# Fitting a helical minibinder to a bacterial virulence factor

A tryptophan, the largest of the amino acids, marks a mostly helical patch on the surface of the target, a virulence factor from Alphaproteobacteria. Histidines, leucines, a tyrosine and several charged residues share the site, which faces a minibinder of 89 residues.

Target sequence: MFAIALDLDWHQTALLHLKSLREAYRDVERTVGRYGFHRVQQSVYVTEEGDLTNLFAAMSALKAMPWFPECVTDIRGFRVEDWSDFTPLMKSNR

Starting binder sequence: SLSIEEQIDKMVELAKILKDKLDADPFSDEADSAKKELKKFAAKNPALTNQEDKILAKIRKTYPKSADTLVSMAKQLLRIVREALAAAQ

Computed backbone of the complex, before any changes:
Amino acid sequence: MFAIALDLDWHQTALLHLKSLREAYRDVERTVGRYGFHRVQQSVYVTEEGDLTNLFAAMSALKAMPWFPECVTDIRGFRVEDWSDFTPLMKSNR
Amino acid sequence: SLSIEEQIDKMVELAKILKDKLDADPFSDEADSAKKELKKFAAKNPALTNQEDKILAKIRKTYPKSADTLVSMAKQLLRIVREALAAAQ
């Protein structure tokens, strides 16, 4: 699996994006979604695909967005063995 | 009908409101409203694009602790307005 993790500058994104910060995150999700990445939390996207080609294509598509290169403060792609949602464990009464 | 000095003061005030709303909750309706008000004001007052130095000086004087962020926001907003004016020609 591959993952993408990113951070946006909220102040710059709010000013530069045509609609809203919420829509900016939706545009990112839709963009990487074309390459098999699905959102697992606000700024983290994973794909079940083992092919690096989709990671490169997703990154190239993000770079092509008019506002994204200026607003992203950090973006990383990495291979993952697996991922898990530990939120239910943290919220359990023990 | 606002003087240029009043326009500068109002732009700085609206930018501070937006910053505070974004810092509190970037996905709030209040942040969205503050963004719309600031962008609308800047679009209606294009003379502000010639006043960047005064705007930045006013920010540093009025909000010294927030100055780096507000200066960055103001520069970006003025660039957006300049680009919109250039595209209309």

All structures and changes in binding described here come from computation, not experiment. Each step edits the running best, the most favorable binder so far.

In the starting design, binder helices 1 and 4 meet target H11 and L15. The loop after helix 1 lays binder P26 and F27 against target W10, L21, R22 and Y25. From helix 2, binder K35 and K39 donate hydrogen bonds to the target backbone where a helix runs into a loop.

## The polar contacts of helices 2 and 4

Step 1 is A47E. With this edit installed, the binder is predicted to prove equivalent to the starting design. Position 47 lies on helix 3, where neither alanine nor glutamate holds a contact with the target. Elsewhere, binder D32 loses its salt bridge to target R22 and binder Q76 leaves target L15, at no evident cost. The starting design remains the running best.

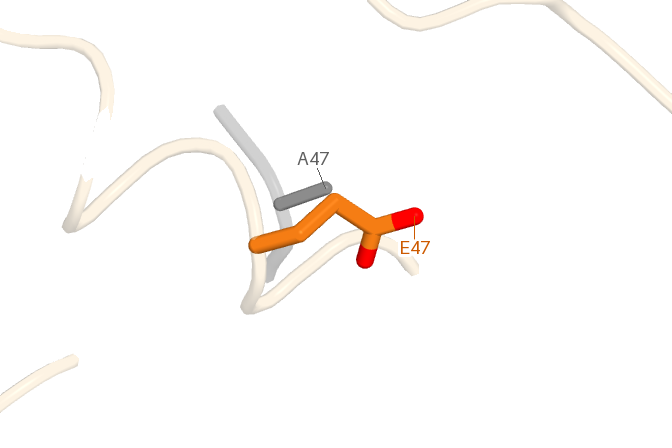
Close-up of A47E, with the old side chain gray and the new one orange; target residues, blue in these views, are here too distant to be drawn. Throughout, dashed lines are the polar contacts of just the one model drawn; only those that persist from model to model count as bonds in the text.

Step 2 combines K35E and M73N, and the computed outcome is strongly negative for binding. Binder K35 had hydrogen-bonded to the backbone of target A14, H17 and K19, while binder M73, on helix 4, lay against target H11 and L15. The variant cannot be placed reliably on the target. Glutamate cannot donate lysine's hydrogen bonds, and asparagine lacks methionine's nonpolar reach, so either edit could be responsible. Both are dropped.

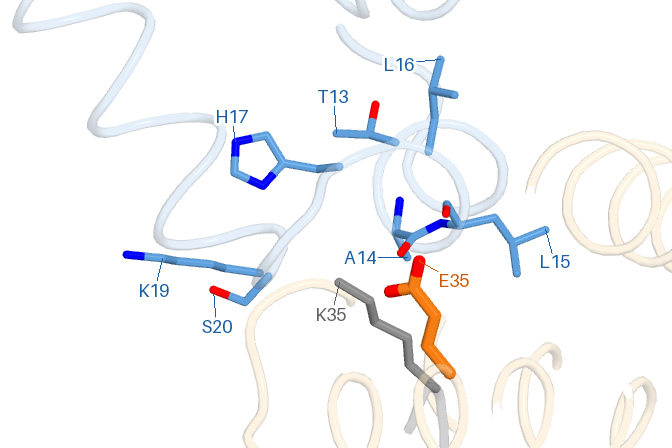
K35E, with the variant laid onto the earlier design's pose, beside target A14, H17, K19 and their neighbors.

Step 3 sets A47E with Q76R against the running best: predicted binding is stronger. Binder E47 again stays clear of the target. On helix 4, binder Q76 had rested against target Q12 and L15. Arginine keeps that packing, reaches target L16, hydrogen-bonds to target Q12 and forms a salt bridge with target E70. Its long nonpolar stem and charged tip appear well suited to leucines bordered by an acid.

Binder L18 loses its packing with target L15, and binder D32 its salt bridge to target R22. Since A47E alone was neutral, Q76R probably supplies the gain. Both edits are carried forward.

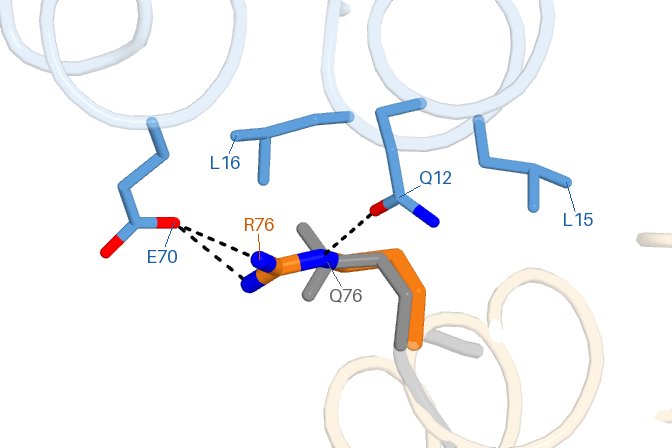
Q76R with target Q12, L15, L16 and E70.

In step 4, with R79K installed, the design is expected to prove a superior binder. In the starting design, binder R79 on helix 4 formed a salt bridge with target E70. Lysine makes no lasting contact, while binder I80 picks up packing against target L16. Binder R76 may have made a second arginine near that glutamate redundant, but the contacts do not fully explain the gain. The edit is kept.

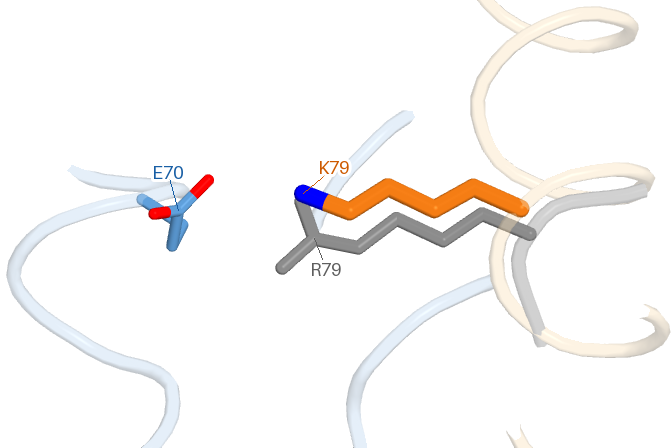
R79K with target E70.

Step 5 compares K35T with the running best, and the computed outcome is positive for binding. Threonine gives up the lysine's backbone hydrogen bonds but still sits against target A14. Along helix 2, binder K39 gains a hydrogen bond to the backbone of target A14, binder D29 gains a salt bridge with target R22, and binder D32 packs against that arginine. Binder P26 and F27 lose target L21, and binder I80 loses target L15. A compact side chain may let helix 2 settle more favorably, with binder K39 serving the target backbone. K35T joins the running best.

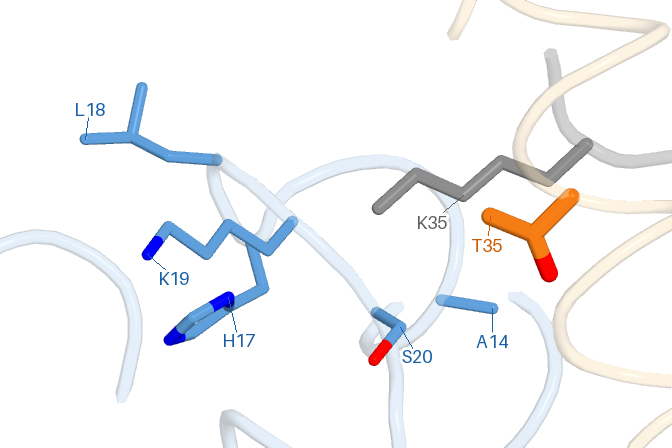
K35T with target A14, H17, L18, K19 and S20.

## Helix 1 and the outlying surface

Step 6 puts L18F with F27V against the running best: weaker, by prediction. On helix 1, binder L18 only grazed target L15, whereas phenylalanine presses against target H11, A14 and L15. In the loop, binder F27 covered target R22, Y25 and Q42. Valine retains only the packing with target Y25, alongside a backbone hydrogen bond to target R22. Binder S72 also loses its hydrogen bond to target Q12. Crowding at position 18 and reduced coverage at 27 are both plausible causes, and neither edit is kept.

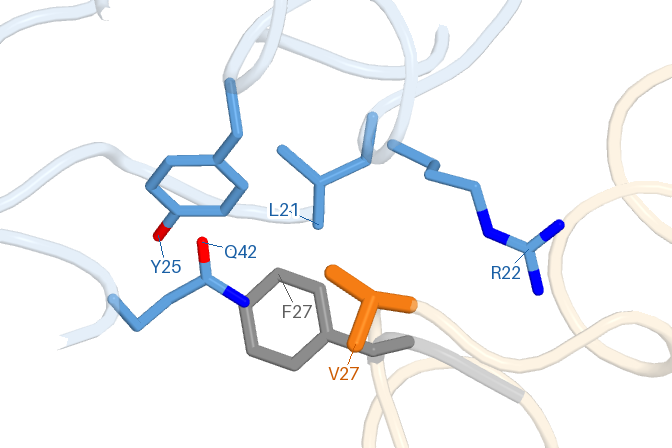
F27V with target L21, R22, Y25 and Q42.

Step 7 installs L85A, and the binder is predicted to be equivalent. Neither side chain at this helix 4 position engages the target, which probably explains why trimming it matters little. The running best stands.

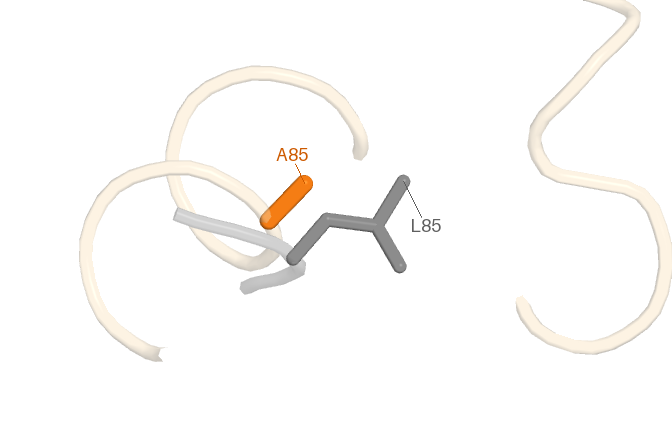
L85A, with no target residue close enough to be drawn.

For A24K in step 8, the computed outcome is flat for binding. This helix 1 position has no stable target contact before or after the edit, so the new charge finds no partner. Binder K39 loses its hydrogen bond to the backbone of target K19 without apparent penalty. The edit is set aside.

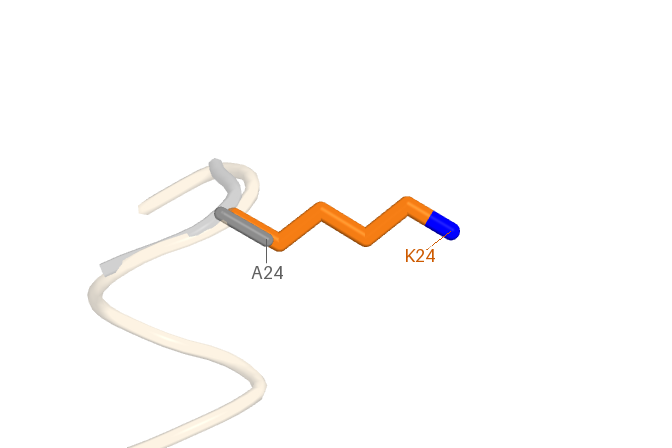
A24K, with no target residue near enough to show.

Step 9 tests L22G against the running best: predicted binding is far weaker. Binder L22, on helix 1, nestles among target H11, A14 and L21, while glycine merely brushes target W10. Binder L18, P26 and F27 gain packing nearby, but this does not compensate. Removing the leucine probably empties a nonpolar space at the interface, and glycine may also loosen the helix. Leucine stays.

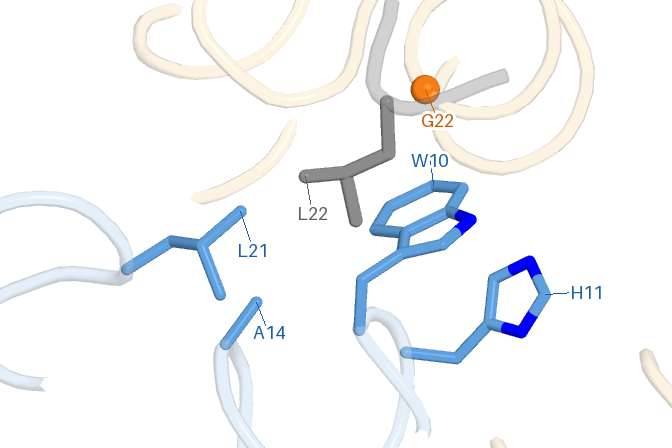
L22G with target W10, H11, A14 and L21.

## The loop and the start of helix 2

With D32E installed in step 10, the binder is expected to prove equivalent. Glutamate preserves the aspartate's packing and salt bridge with target R22, and its extra length brings a hydrogen bond to target S20. A polar bond that competes with water often yields little, which may be the case here. The edit is not adopted.

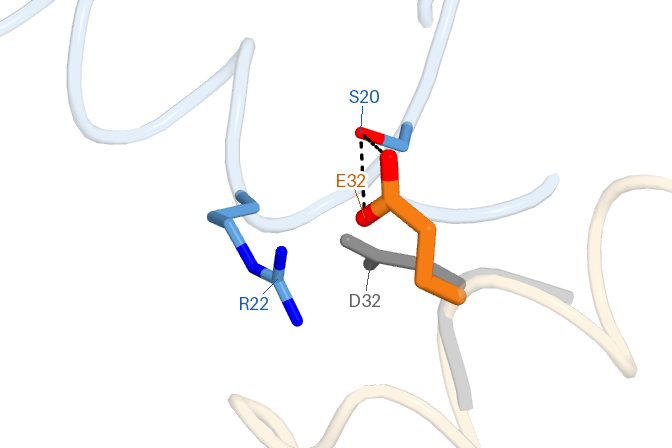
D32E with target S20 and R22.

Step 11 is P26E, and its computed outcome is negative for binding. Binder P26 lies against target W10. Glutamate touches both target W10 and L21, while binder D32 loses its packing with target R22. Proline's rigid ring probably shapes the loop and offers the tryptophan a compact nonpolar face, and a flexible, charged residue would do neither well. Proline is retained.

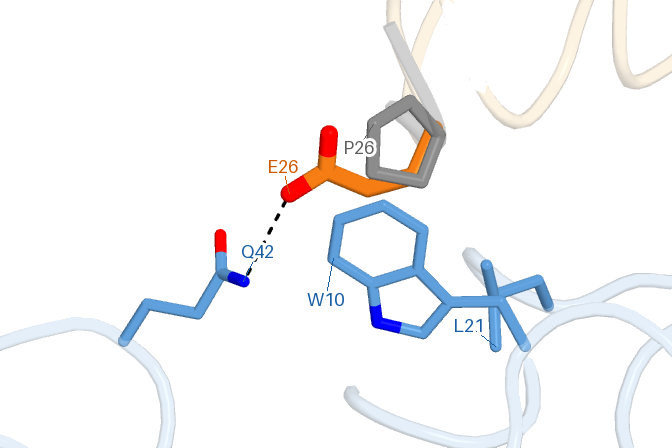
P26E with target W10, L21 and Q42.

Step 12 weighs D25A with T49I against the running best: equivalent in the prediction. Neither position 25 in the loop nor position 49 on helix 3 holds a target contact in either form. Contacts elsewhere shift both ways, with binder F27 gaining target L21 and binder D32 losing its packing against target R22. Neither edit is carried forward.

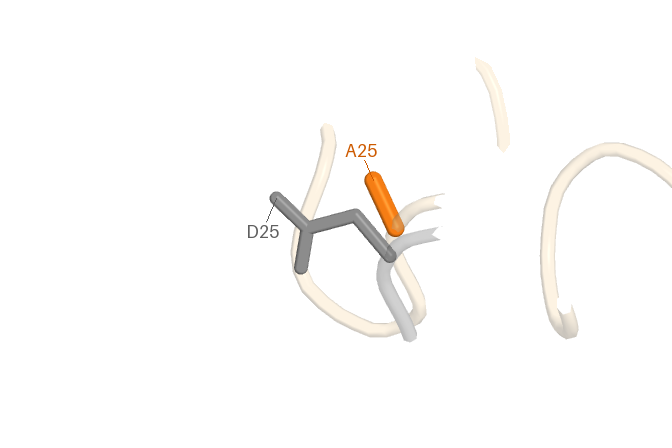
D25A, with no target residue within drawing distance.

## Around target H11 and L15

With K19M installed in step 13, the modelled binder proves equivalent. Binder K19, on helix 1, only skims target H11, and methionine makes fuller contact with it. Binder I80 also gains target L15. This added packing brings no clear predicted benefit, so the running best is unchanged.

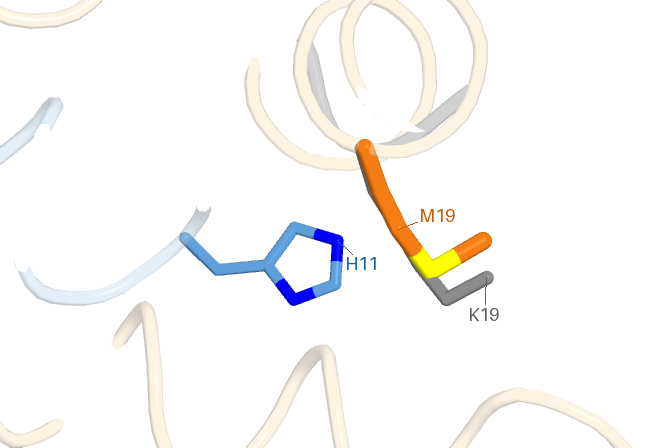
K19M with target H11.

Step 14 pairs L18K with L38E, and the computed outcome is sharply negative for binding. These binder leucines, on helices 1 and 2, had only glancing contact with target L15, yet the variant has no dependable binding position. They may support the binder's own core, where charges would be costly to bury. The two effects cannot be separated, and both edits are discarded.

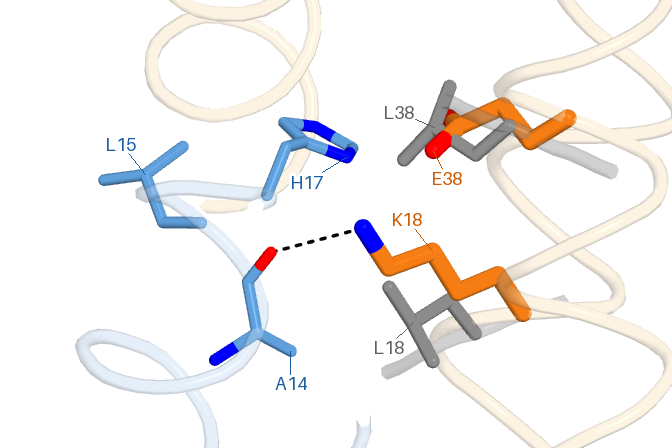
L18K and L38E with target A14, L15 and H17.

## The aromatic patch

Step 15 sets P26W against the running best: far weaker predicted binding. Where proline met only target W10, tryptophan spreads across target W10, L21, R22, Y25 and Q42. Meanwhile binder F27 loses target Y25 and Q42, so the large ring appears to displace its neighbor. As with P26E, losing proline's constraint on the loop may also matter. A residue can touch more of the target while the whole design fares worse, and this edit is dropped.

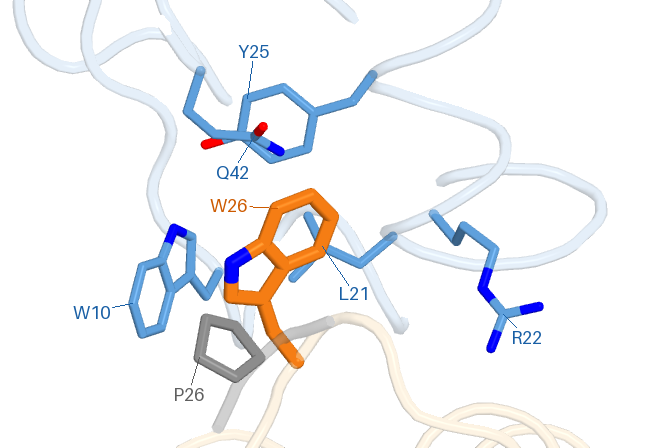
P26W with target W10, L21, R22, Y25 and Q42.

With D23N and F27L installed in step 16, the binder is predicted to prove equivalent. On helix 1, asparagine keeps the aspartate's hydrogen bond to target H11. In the loop, leucine covers target R22, Y25 and Q42 as phenylalanine did. Together with the valine variant, this suggests that reach matters more than aromaticity at position 27, although neither edit there is tested alone. The running best stands.

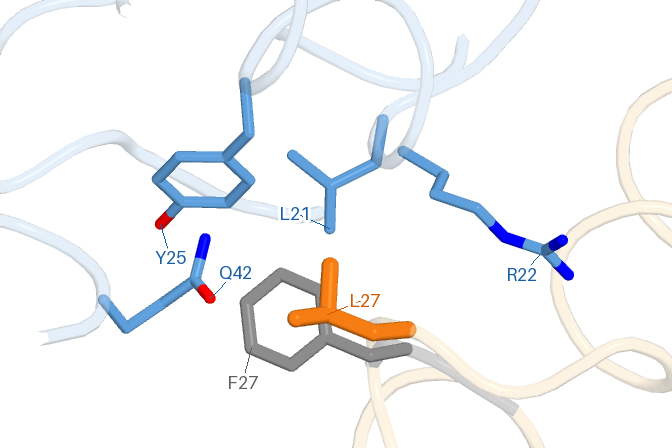
F27L with target L21, R22, Y25 and Q42.

## Along the faces of helices 4 and 2

Step 17 compares S72R with the running best, and the computed outcome is flat. Binder S72, on helix 4, hydrogen-bonds to target Q12. Arginine has a backbone hydrogen bond with that residue and adds a salt bridge to target D9. The cost of ordering and desolvating a long side chain may cancel the benefit. Serine stays.

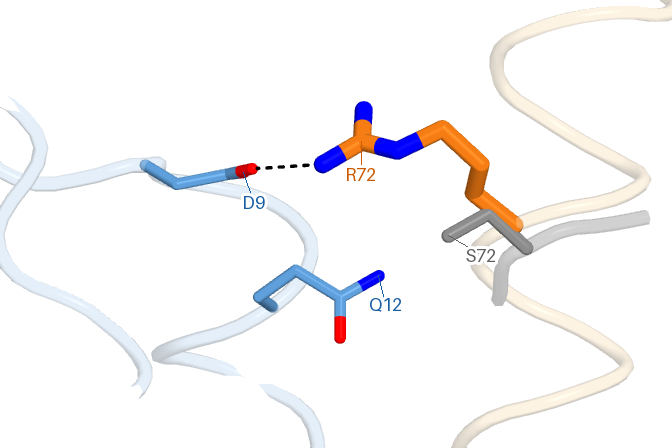
S72R with target D9 and Q12.

Step 18 tries D29Q against the running best: predicted to be equivalent. On helix 2, the aspartate's salt bridge with target R22 becomes a hydrogen bond from glutamine. A neutral partner seems sufficient here, perhaps because binder D32 still supplies a negative charge. The edit is not kept.

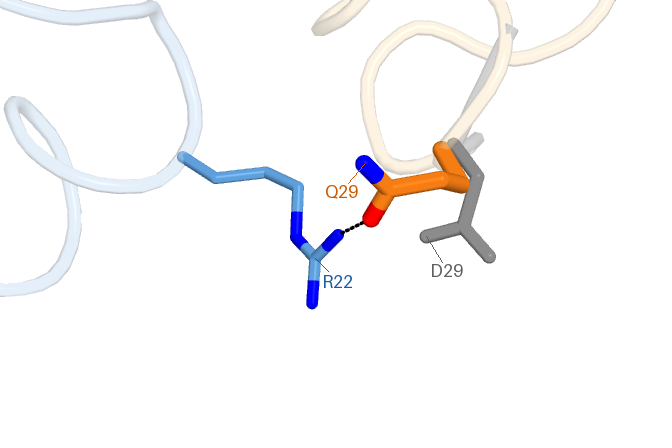
D29Q with target R22.

With T35Y installed in step 19, the design is expected to prove a far inferior binder. Binder T35 fits against target A14, whereas the tyrosine variant yields no trustworthy arrangement of the complex. The space beside the target backbone apparently accepts a flexible lysine and suits a small threonine better, but cannot house a rigid aromatic ring. Threonine is retained.

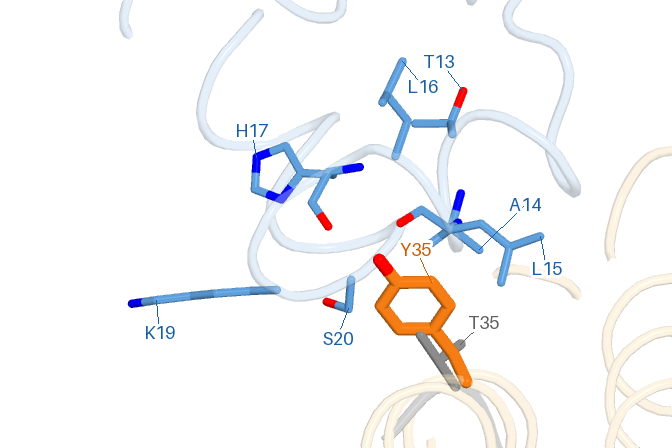
T35Y, with the variant laid onto the earlier design's pose, beside target A14, L15, H17 and their neighbors.

## The whole interface

The best design overall is the one from step 5, carrying A47E, Q76R, R79K and K35T. It is predicted to bind far better than the starting design, and its interface is modelled with confidence.

Final binder sequence: SLSIEEQIDKMVELAKILKDKLDADPFSDEADSATKELKKFAAKNPELTNQEDKILAKIRKTYPKSADTLVSMAKRLLKIVREALAAAQ

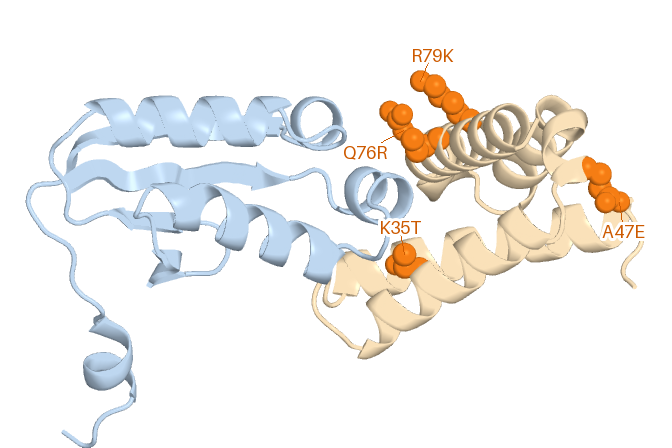
The whole final complex, with the target pale blue, the binder pale orange and the side chains that differ from the start as orange spheres.

The predictions favor a nonpolar center, with binder L22 filling the space among target H11, A14 and L21, and binder M73 lying against target H11 and L15. In the binder loop, they favor proline at position 26 against target W10. Position 27 appears to need a nonpolar side chain, such as phenylalanine or leucine, that spans target R22, Y25 and Q42.

Around this center, the favored binder has arginine at position 76 to cross target L15 and pair with target E70, and lysine in preference to arginine at 79. A compact threonine at 35 sits against target A14, while binder K39 bonds to the target backbone. Acids at binder positions 29 and 32 meet target R22, although glutamine also serves at 29.

The predictions argue against removing the side chain at binder position 22, replacing the proline at 26 or placing a bulky ring at 35. Paired edits suggest further caution about charges at binder positions 18 and 38, and about an acid at 35 together with a polar residue at 73. Extra polar bonds from binder positions 32 and 72, like edits away from the interface, offer little predicted gain.